Mutating a nanobody against an archaeal rhodanese domain-containing protein

Target sequence: MQNIEYEEALAVAKQNGKKLVWLGSEPTDYIRSLLDLEEEVIEAADPMEMLNAPKEELLKYEGSVLVCYHGNTSAFVSEMIKDKHGIETFNLKGGITSIVGEIF

Starting nanobody, numbered sequentially along the chain: QVQLVESGGGLVQAGGSLRLSCAASGSISSLRNVGWYRQAPGKQRELVAAIFDGGVIGYADSVKGRFTLSRDNAKNTVYLQMNSLKPEDTAVYYCNVYSTQSYWGQGTQVTVSS

Predicted starting complex, target first:
């Protein structure tokens, strides 16, 4: 699992041909608006589903940046899919609260 | 040093209930990312219930409505209340806590007879 700062996150995902992956329960439209992001740079995923998914369903996340509220769930998911399947992802350190403050 | 101790497993008839406990050592002061996994003989370990950031609780579809995950921060303990148990719930249940790395308990056997 590799932690990254927000300043790098969009560029790293783009370099890898991937997106930011939102793991929280709010709709991506809301998160995209909070972060002033284009629609095509963020998508949603369910952390329960990811943690139980077979490798072939998770390959699409290789090189993605996982994002949650505080950076704990996304770090957990990133570590687990690396340990189980060798899939490498980045974790947004501190989650969205590191960018917009505590609003939830 | 981090230690997780599961308890509360046992043999129960179908339709019955069990409550699993996972007690974390005092060095884990925050149970922010906790999961219960189970592994039946010959199967891969699966996540059945978890607490995520913001206190969001998720359940696998196979247990939704029957299992309830809860947390007692004062006791540094996580619980899994398992109701309406079915024979397919038979497995070793493991507690997992993420705190800078993953920690696993030893597992507790749950056996559901018909």
């Amino acid at each position: 699992m590799q932690n990254i700062e927000y300043e790098e996150a969009l560029a790293v995902a783009k370099q890898n041909g991937k997106k930011l992956v939102w793991l929280g329960s709010e709709p991506t439209d809301y998160i995209r608006s909070l972060l002033d992001l284009e629609e095509e740079v963020i998508e949603a995923a369910d952390p329960m589903e990811m943690l139980n998914a077979p490798k072939e369903e998770l390959l699409k996340y290789e090189g993605s940046v996982l994002v949650c509220y505080h950076g704990n769930t996304s770090a957990f998911v990133s570590e687990m899919i690396k340990d189980k399947h060798g899939i490498e992802t980045f974790n947004l350190k501190g989650g969205i609260t590191s960018i917009v403050g505590e609003i939830f | 040093q981090v230690q997780l101790v599961e308890s509360g497993g046992g043999l129960v008839q179908a339709g019955g209930s069990l409550r699993l406990s996972c007690a974390a050592s005092g060095s884990i002061s925050s149970l922010r990312n906790v999961g219960w996994y189970r592994q039946a003989p010959g199967k891969q370990r699966e996540l059945v219930a978890a607490i995520f950031d913001g206190g969001v609780i998720g359940y696998a579809d196979s247990v939704k409505g029957r299992f309830t995950l809860s947390r007692d921060n004062a006791k540094n303990t996580v619980y899994l209340q398992m109701n309406s148990l079915k024979p397919e719930d038979t497995a070793v249940y493991y507690c997992n806590v993420y705190s800078t790395q993953s920690y696993w308990g030893q597992g507790t056997q749950v056996t559901v007879s018909s």

All structures and binding changes here came from a model's predictions, and none was measured.

Trial 1. As long as it carried arginine in place of Asn33, tryptophan in place of Tyr59 and lysine in place of Asn96, the binder was predicted to underperform the starting design. Asn33 had hydrogen-bonded to target Thr73, and Asn96 had rested against target Phe76. Long, charged replacements may have fitted poorly, but the variant had no reliable placement to inspect.

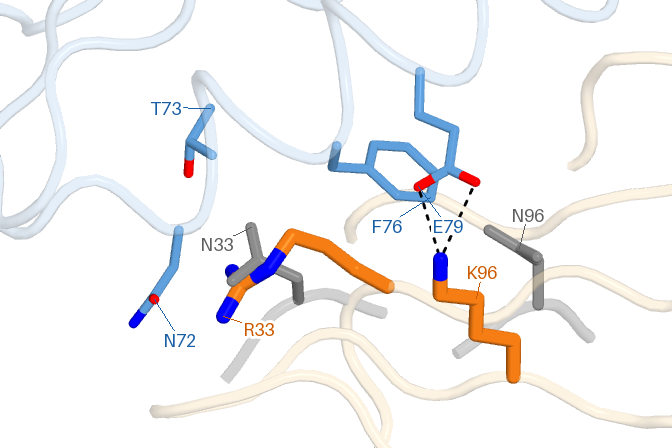
Arg33 and Lys96 with target Asn72, Thr73 and Phe76, showing old side chains in gray, new ones in orange and target residues in blue. Dashes in these pictures mark polar contacts in a single prediction; the discussion ignores those that don't recur across predictions.

Trial 2. The variant with leucine in place of Val56 kept about the same predicted affinity. Valine had grazed target Tyr69, and leucine only brushed target Leu23 and Ser25, suggesting a peripheral position. The starting sequence remained the working design.

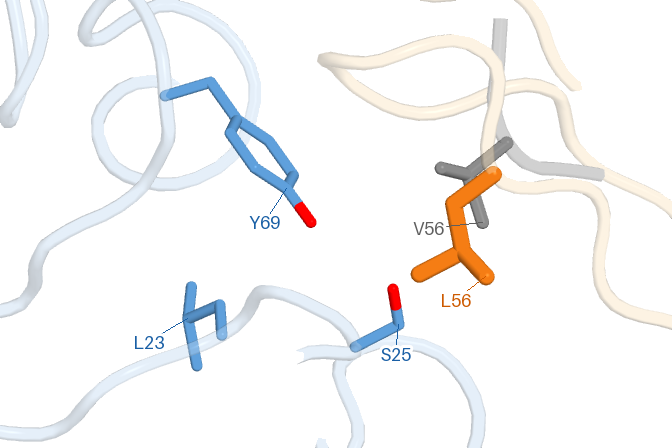
Leu56 with target Leu23, Ser25 and Tyr69.

Trial 3. Given glutamate in place of Asn33, methionine in place of Phe52 and aspartate in place of Asn96, predicted affinity decreased. Phe52, in CDR2, had lain against target Pro47, Met48, Leu51 and Thr73, a largely nonpolar patch. Losing that ring or adding charges could have hurt, though the modelled complex was too uncertain to say.

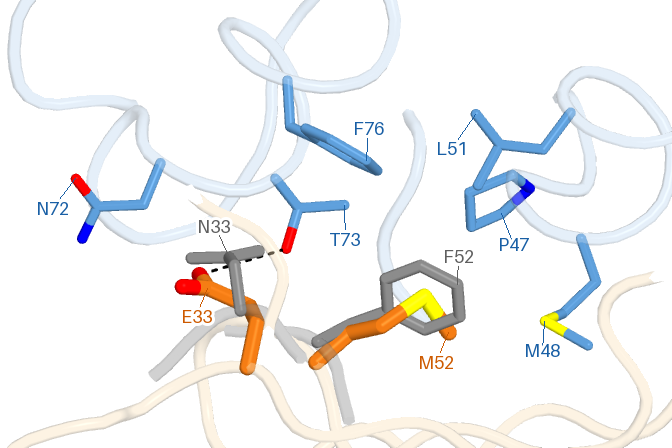
Met52 and Glu33 with target Pro47, Met48, Leu51 and Thr73.

Trial 4. With tyrosine in place of Asp53, leucine in place of Val56 and tryptophan in place of Tyr59, the binder appeared in the model to bind far less tightly. No dependable pose emerged. Asp53 had hydrogen-bonded to the target backbone at His70, Asn72 and Thr73, where a loop enters a helix. Such sites often suit a small carboxylate, which tyrosine cannot mimic.

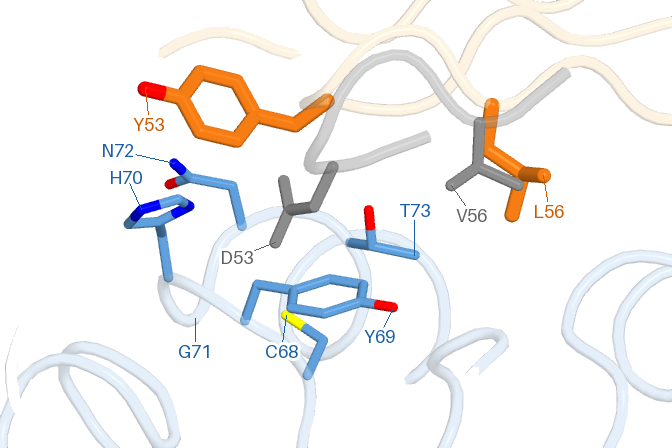
Tyr53 and Leu56 with target Cys68 through Thr73.

Trial 5. Predicted binding was impaired by methionine in place of Ala50, histidine in place of Asp53 and valine in place of Ser102. The binder's position became unclear. Since Ala50 and Ser102 had made only glancing contacts, the loss of Asp53's hydrogen bonds was the likeliest cause.

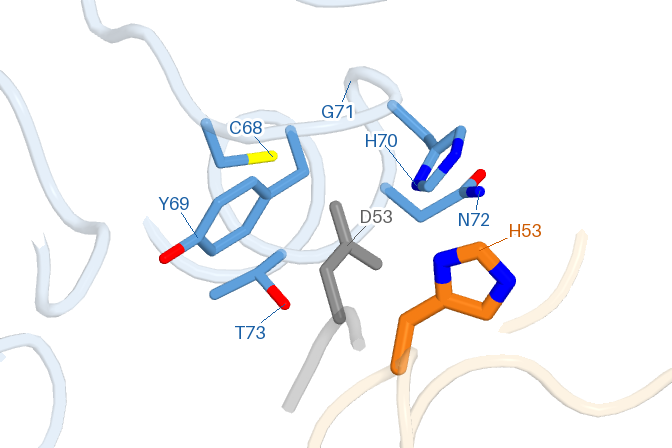
His53 with target Cys68 through Thr73.

Trial 6. As long as proline in place of Asp53, leucine in place of Tyr59 and threonine in place of Ser102 were included, the binder was expected to fall far short of the working design. Proline has neither a carboxylate nor a backbone NH, so it presumably broke the same network, although the model could not place this variant either.

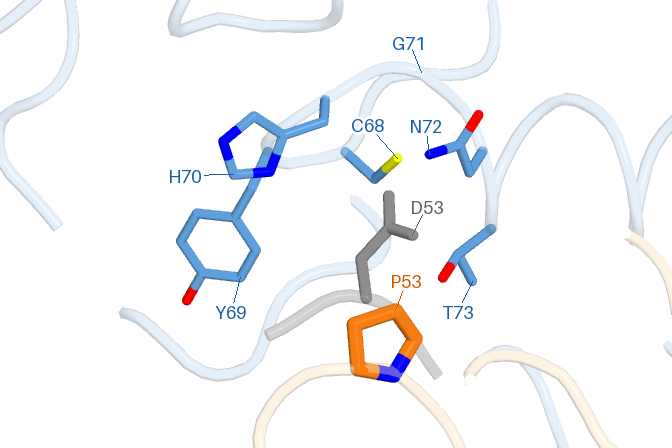
Pro53 with target Cys68 through Thr73.

Trial 7. The variant with aspartate in place of Asn33, leucine in place of Phe52 and glycine in place of Val56 lost predicted affinity. Leucine offered less surface for the target's Met48 patch, and aspartate added charge near target Thr73. Without a trustworthy structure, both explanations stayed tentative.

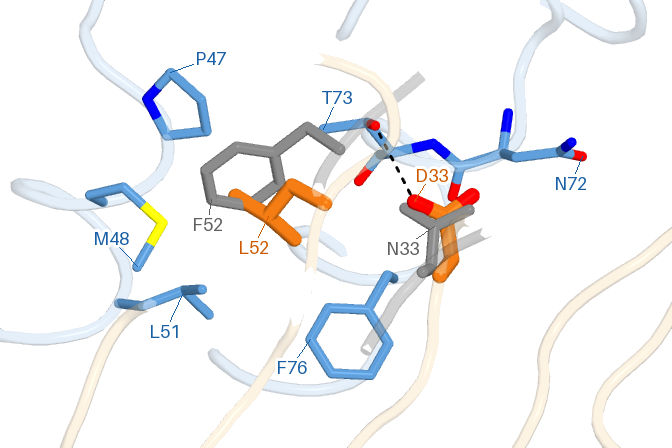
Leu52 and Asp33 with target Met48, Leu51, Asn72 and Thr73.

Trial 8. Given leucine in place of Arg32, valine in place of Phe52 and isoleucine in place of Gly58, computed affinity dropped sharply. The model settled on no clear arrangement. Arg32 and Gly58 had hardly reached the target, so shrinking the well-packed Phe52 was a suspect, as was crowding from isoleucine.

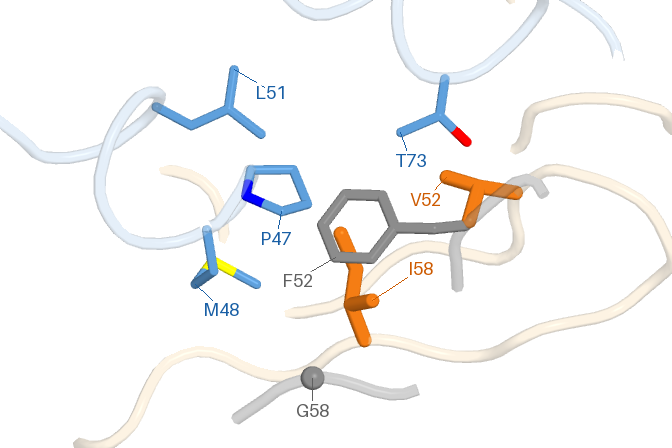
Val52 and Ile58 with target Pro47, Met48, Leu51 and Thr73.

Trial 9. With serine in place of Gly58, the binder appeared in the model to bind much more tightly. Glycine had just skimmed target Met48, whereas serine packed against it. The small side chain may have filled a gap or steadied the backbone, evidently outweighing the loss of Asp53's hydrogen bond to the backbone of target Thr73. This became the working design.

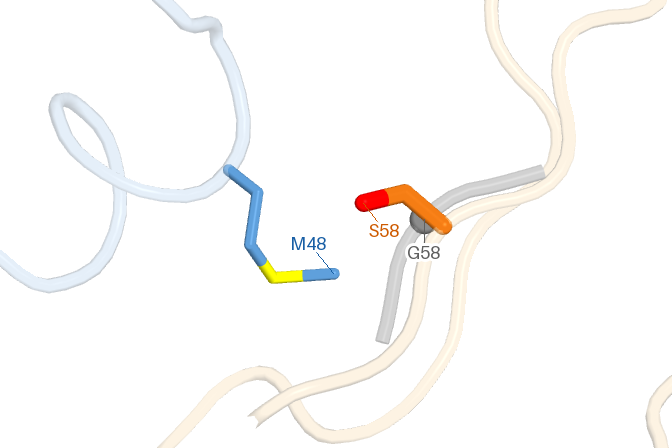
Ser58 with target Met48.

Trial 10. Predicted binding was badly impaired by methionine in place of Val34, aspartate in place of Gly54 and glycine in place of Ser58. Asp54 gained hydrogen bonds to target Ser25 and packed on target Tyr69, while Met34, like the valine, made no consistent contact. Giving up Ser58's packing on target Met48 probably contributed to the loss. The working design stood.

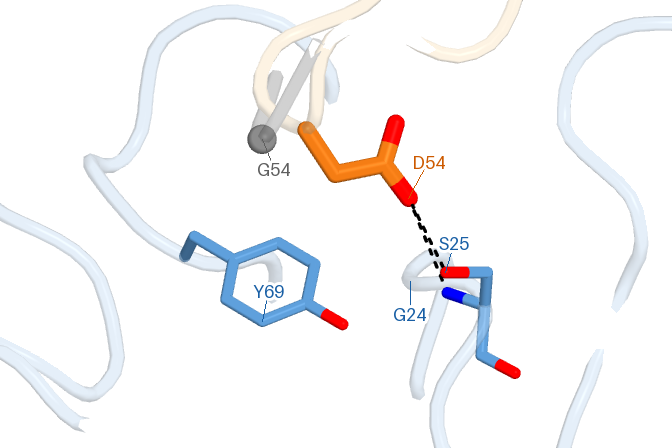
Asp54 with target Gly24, Ser25 and Tyr69.

Trial 11. As long as it had leucine in place of Phe52, arginine in place of Tyr59 and histidine in place of Tyr98, the binder was predicted to trail far behind the working design. Tyr98, in CDR3, had covered target Asn72, Ala75 and Phe76. Shrinking two contacting rings at once may have cost too much packing, but the new pose was unreliable.

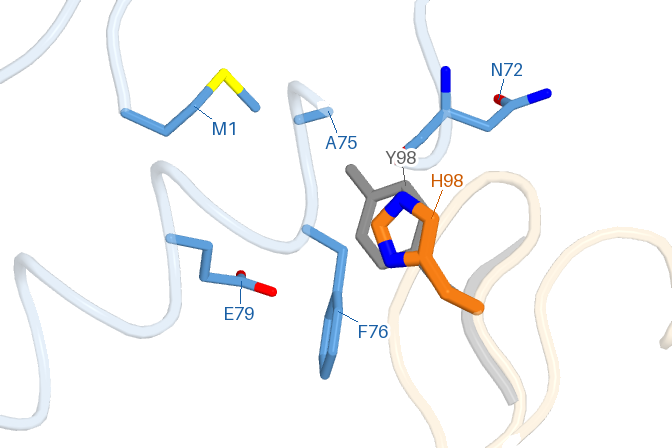
His98 with target Asn72, Ala75 and Phe76, the variant laid onto the earlier design's pose.

Trial 12. The variant with phenylalanine in place of Asn33, methionine in place of Ala50 and tyrosine in place of Phe52 suffered a large loss of predicted affinity. Phe33 and Met50 both reached target Phe76, but Tyr52 kept only target Thr73, abandoning Pro47, Met48 and Leu51. Asp53 also lost contacts with the target's Cys68 to His70 loop. The combined bulk may have displaced CDR2.

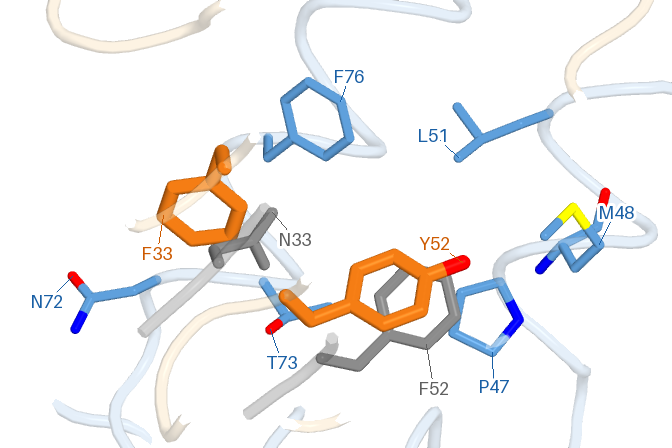
Tyr52 and Phe33 with target Pro47, Met48, Leu51, Thr73 and Phe76.

Trial 13. Given leucine in place of Ile28, arginine in place of Leu31 and tryptophan in place of Phe52, predicted affinity increased. Leu31 had made no lasting contact, but Arg31 formed a salt bridge with target Glu102, packed on target His70 and hydrogen-bonded through its backbone to target Asn72. Trp52 kept phenylalanine's partners with a broader ring, while position 28 stayed out of the interface. Either new side chain at the interface could have helped, and all three mutations entered the working design.

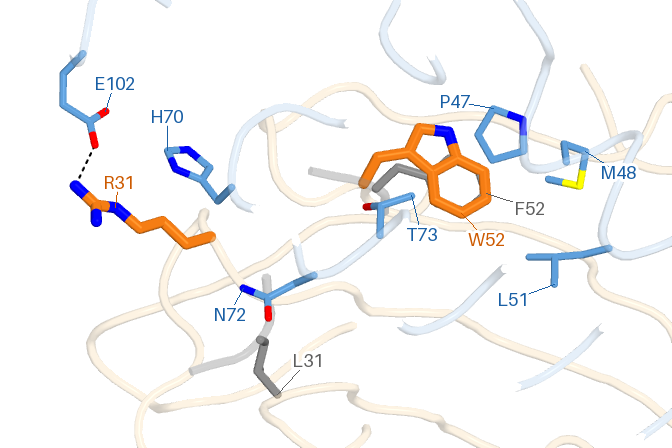
Trp52 and Arg31 with target Pro47, Met48, Leu51, His70 and Glu102.

Trial 14. With tryptophan in place of Tyr98, the binder appeared in the model to bind far more weakly. The ring kept target Ala75 and Phe76 but traded Asn72 for Glu79. Binder Tyr37 came off Phe76, and Asp53 lost hydrogen bonds to the target backbone, so the larger ring perhaps shifted the whole fit. Tyr98 was retained.

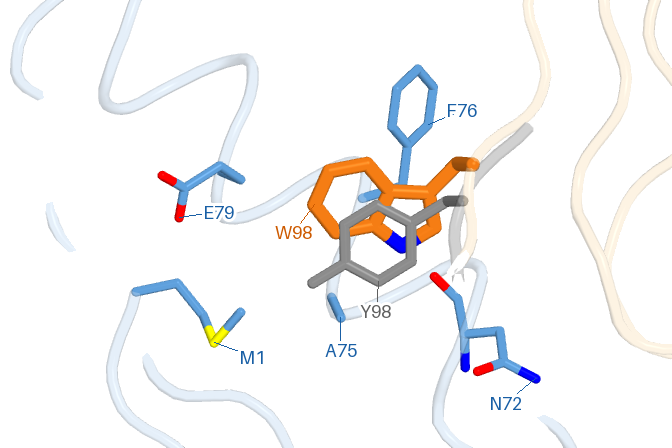
Trp98 with target Asn72, Ala75, Phe76 and Glu79.

Trial 15. Predicted binding was improved by valine in place of Asn33. Asparagine had hydrogen-bonded to target Thr73, whereas valine packed against target Asn72, Thr73 and Phe76. Compact nonpolar contact seemed to be worth more here than the hydrogen bond, even though Tyr37 and Asp53 shed some contacts. Val33 joined the working design.

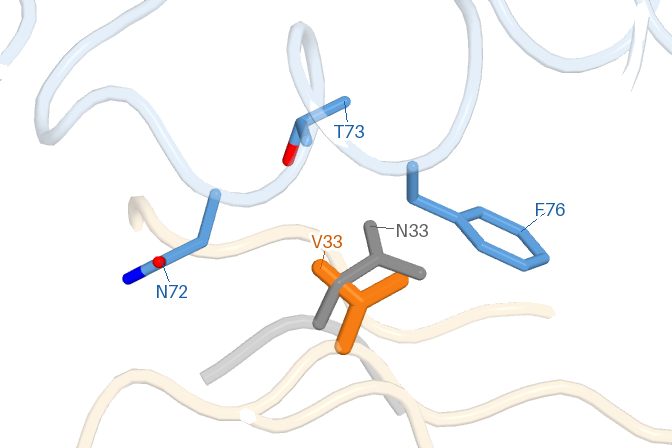
Val33 with target Asn72, Thr73 and Phe76.

Trial 16. As long as glycine in place of Ser58 was included, the binder was expected to underperform the working design. Packing on target Met48 faded to a light touch. This lone reversal supported serine's value, and Ser58 stayed.

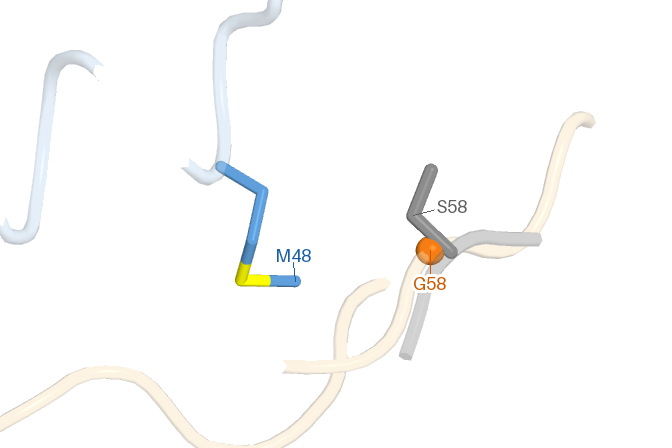
Gly58 with target Met48.

Trial 17. The variant with isoleucine in place of Ser102 roughly kept its predicted affinity. Serine had skirted target Phe76 and Glu79, while isoleucine packed on Phe76 and Met80, as binder Tyr37 now did too. The extra contacts brought no clear benefit, and the mutation was not kept.

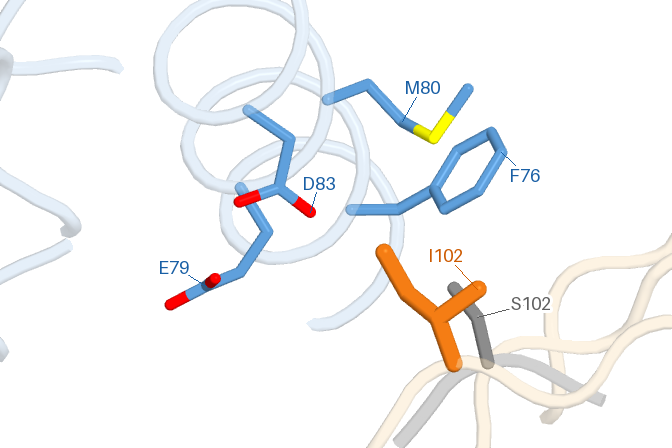
Ile102 with target Phe76, Glu79, Met80 and Asp83.

Trial 18. Given aspartate in place of Arg32, aspartate in place of Gly54 and isoleucine in place of Ser102, predicted affinity rose. Asp54 packed on target Tyr69, which glycine had only grazed, and Ile102 lay against target Phe76, Glu79 and Met80. Neither residue at position 32 made a stable contact. Because Ile102 alone had changed little, the gain probably involved one or both aspartates, perhaps together with it. All three mutations were kept.

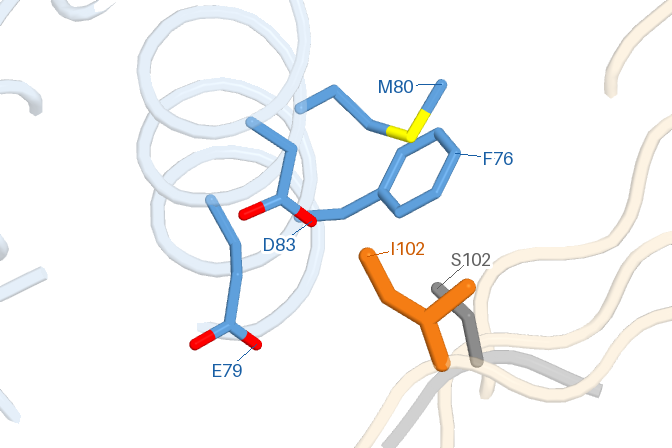
Ile102 with target Phe76, Glu79, Met80 and Asp83.

That variant was the best overall, with a confidently modelled interface and much stronger predicted binding than the start.

Final sequence: QVQLVESGGGLVQAGGSLRLSCAASGSLSSRDVVGWYRQAPGKQRELVAAIWDDGVISYADSVKGRFTLSRDNAKNTVYLQMNSLKPEDTAVYYCNVYSTQIYWGQGTQVTVSS

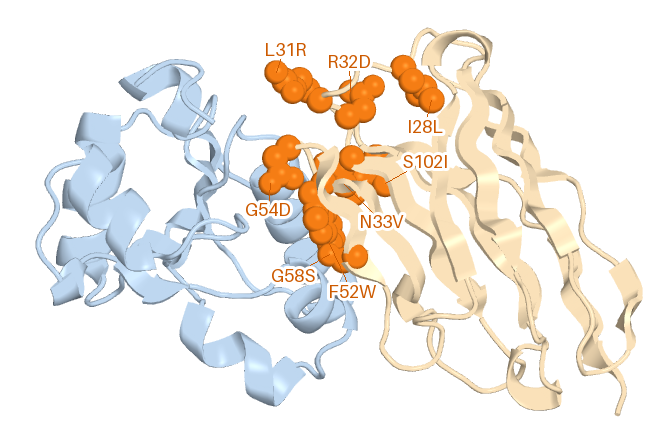
The final complex, with the target in pale blue, the binder in pale orange and side chains that differ from the start as orange spheres.

For this target, the predictions favored covering two nonpolar patches and anchoring to the backbone nearby. The target's Pro47, Met48 and Leu51 patch suited phenylalanine or tryptophan at binder position 52, supported by framework Leu47 and a small serine at 58. Target Phe76 was surrounded by the binder's compact Val33 along with Tyr37, Asn96, Tyr98 and Ile102, and binder Trp104 helped cover target Met80. The anchor was binder Asp53, hydrogen-bonded to the target backbone from His70 to Thr73. Beside it, binder Arg31 paired with target Glu102, and binder Asp54 rested on target Tyr69.

On the binder, the predictions argued most directly against glycine at 58 and tryptophan at 98. Replacing Asp53, putting a nonaromatic residue or tyrosine at 52, and adding charge at 33 or 96 also accompanied predicted losses, though only in combination with other mutations.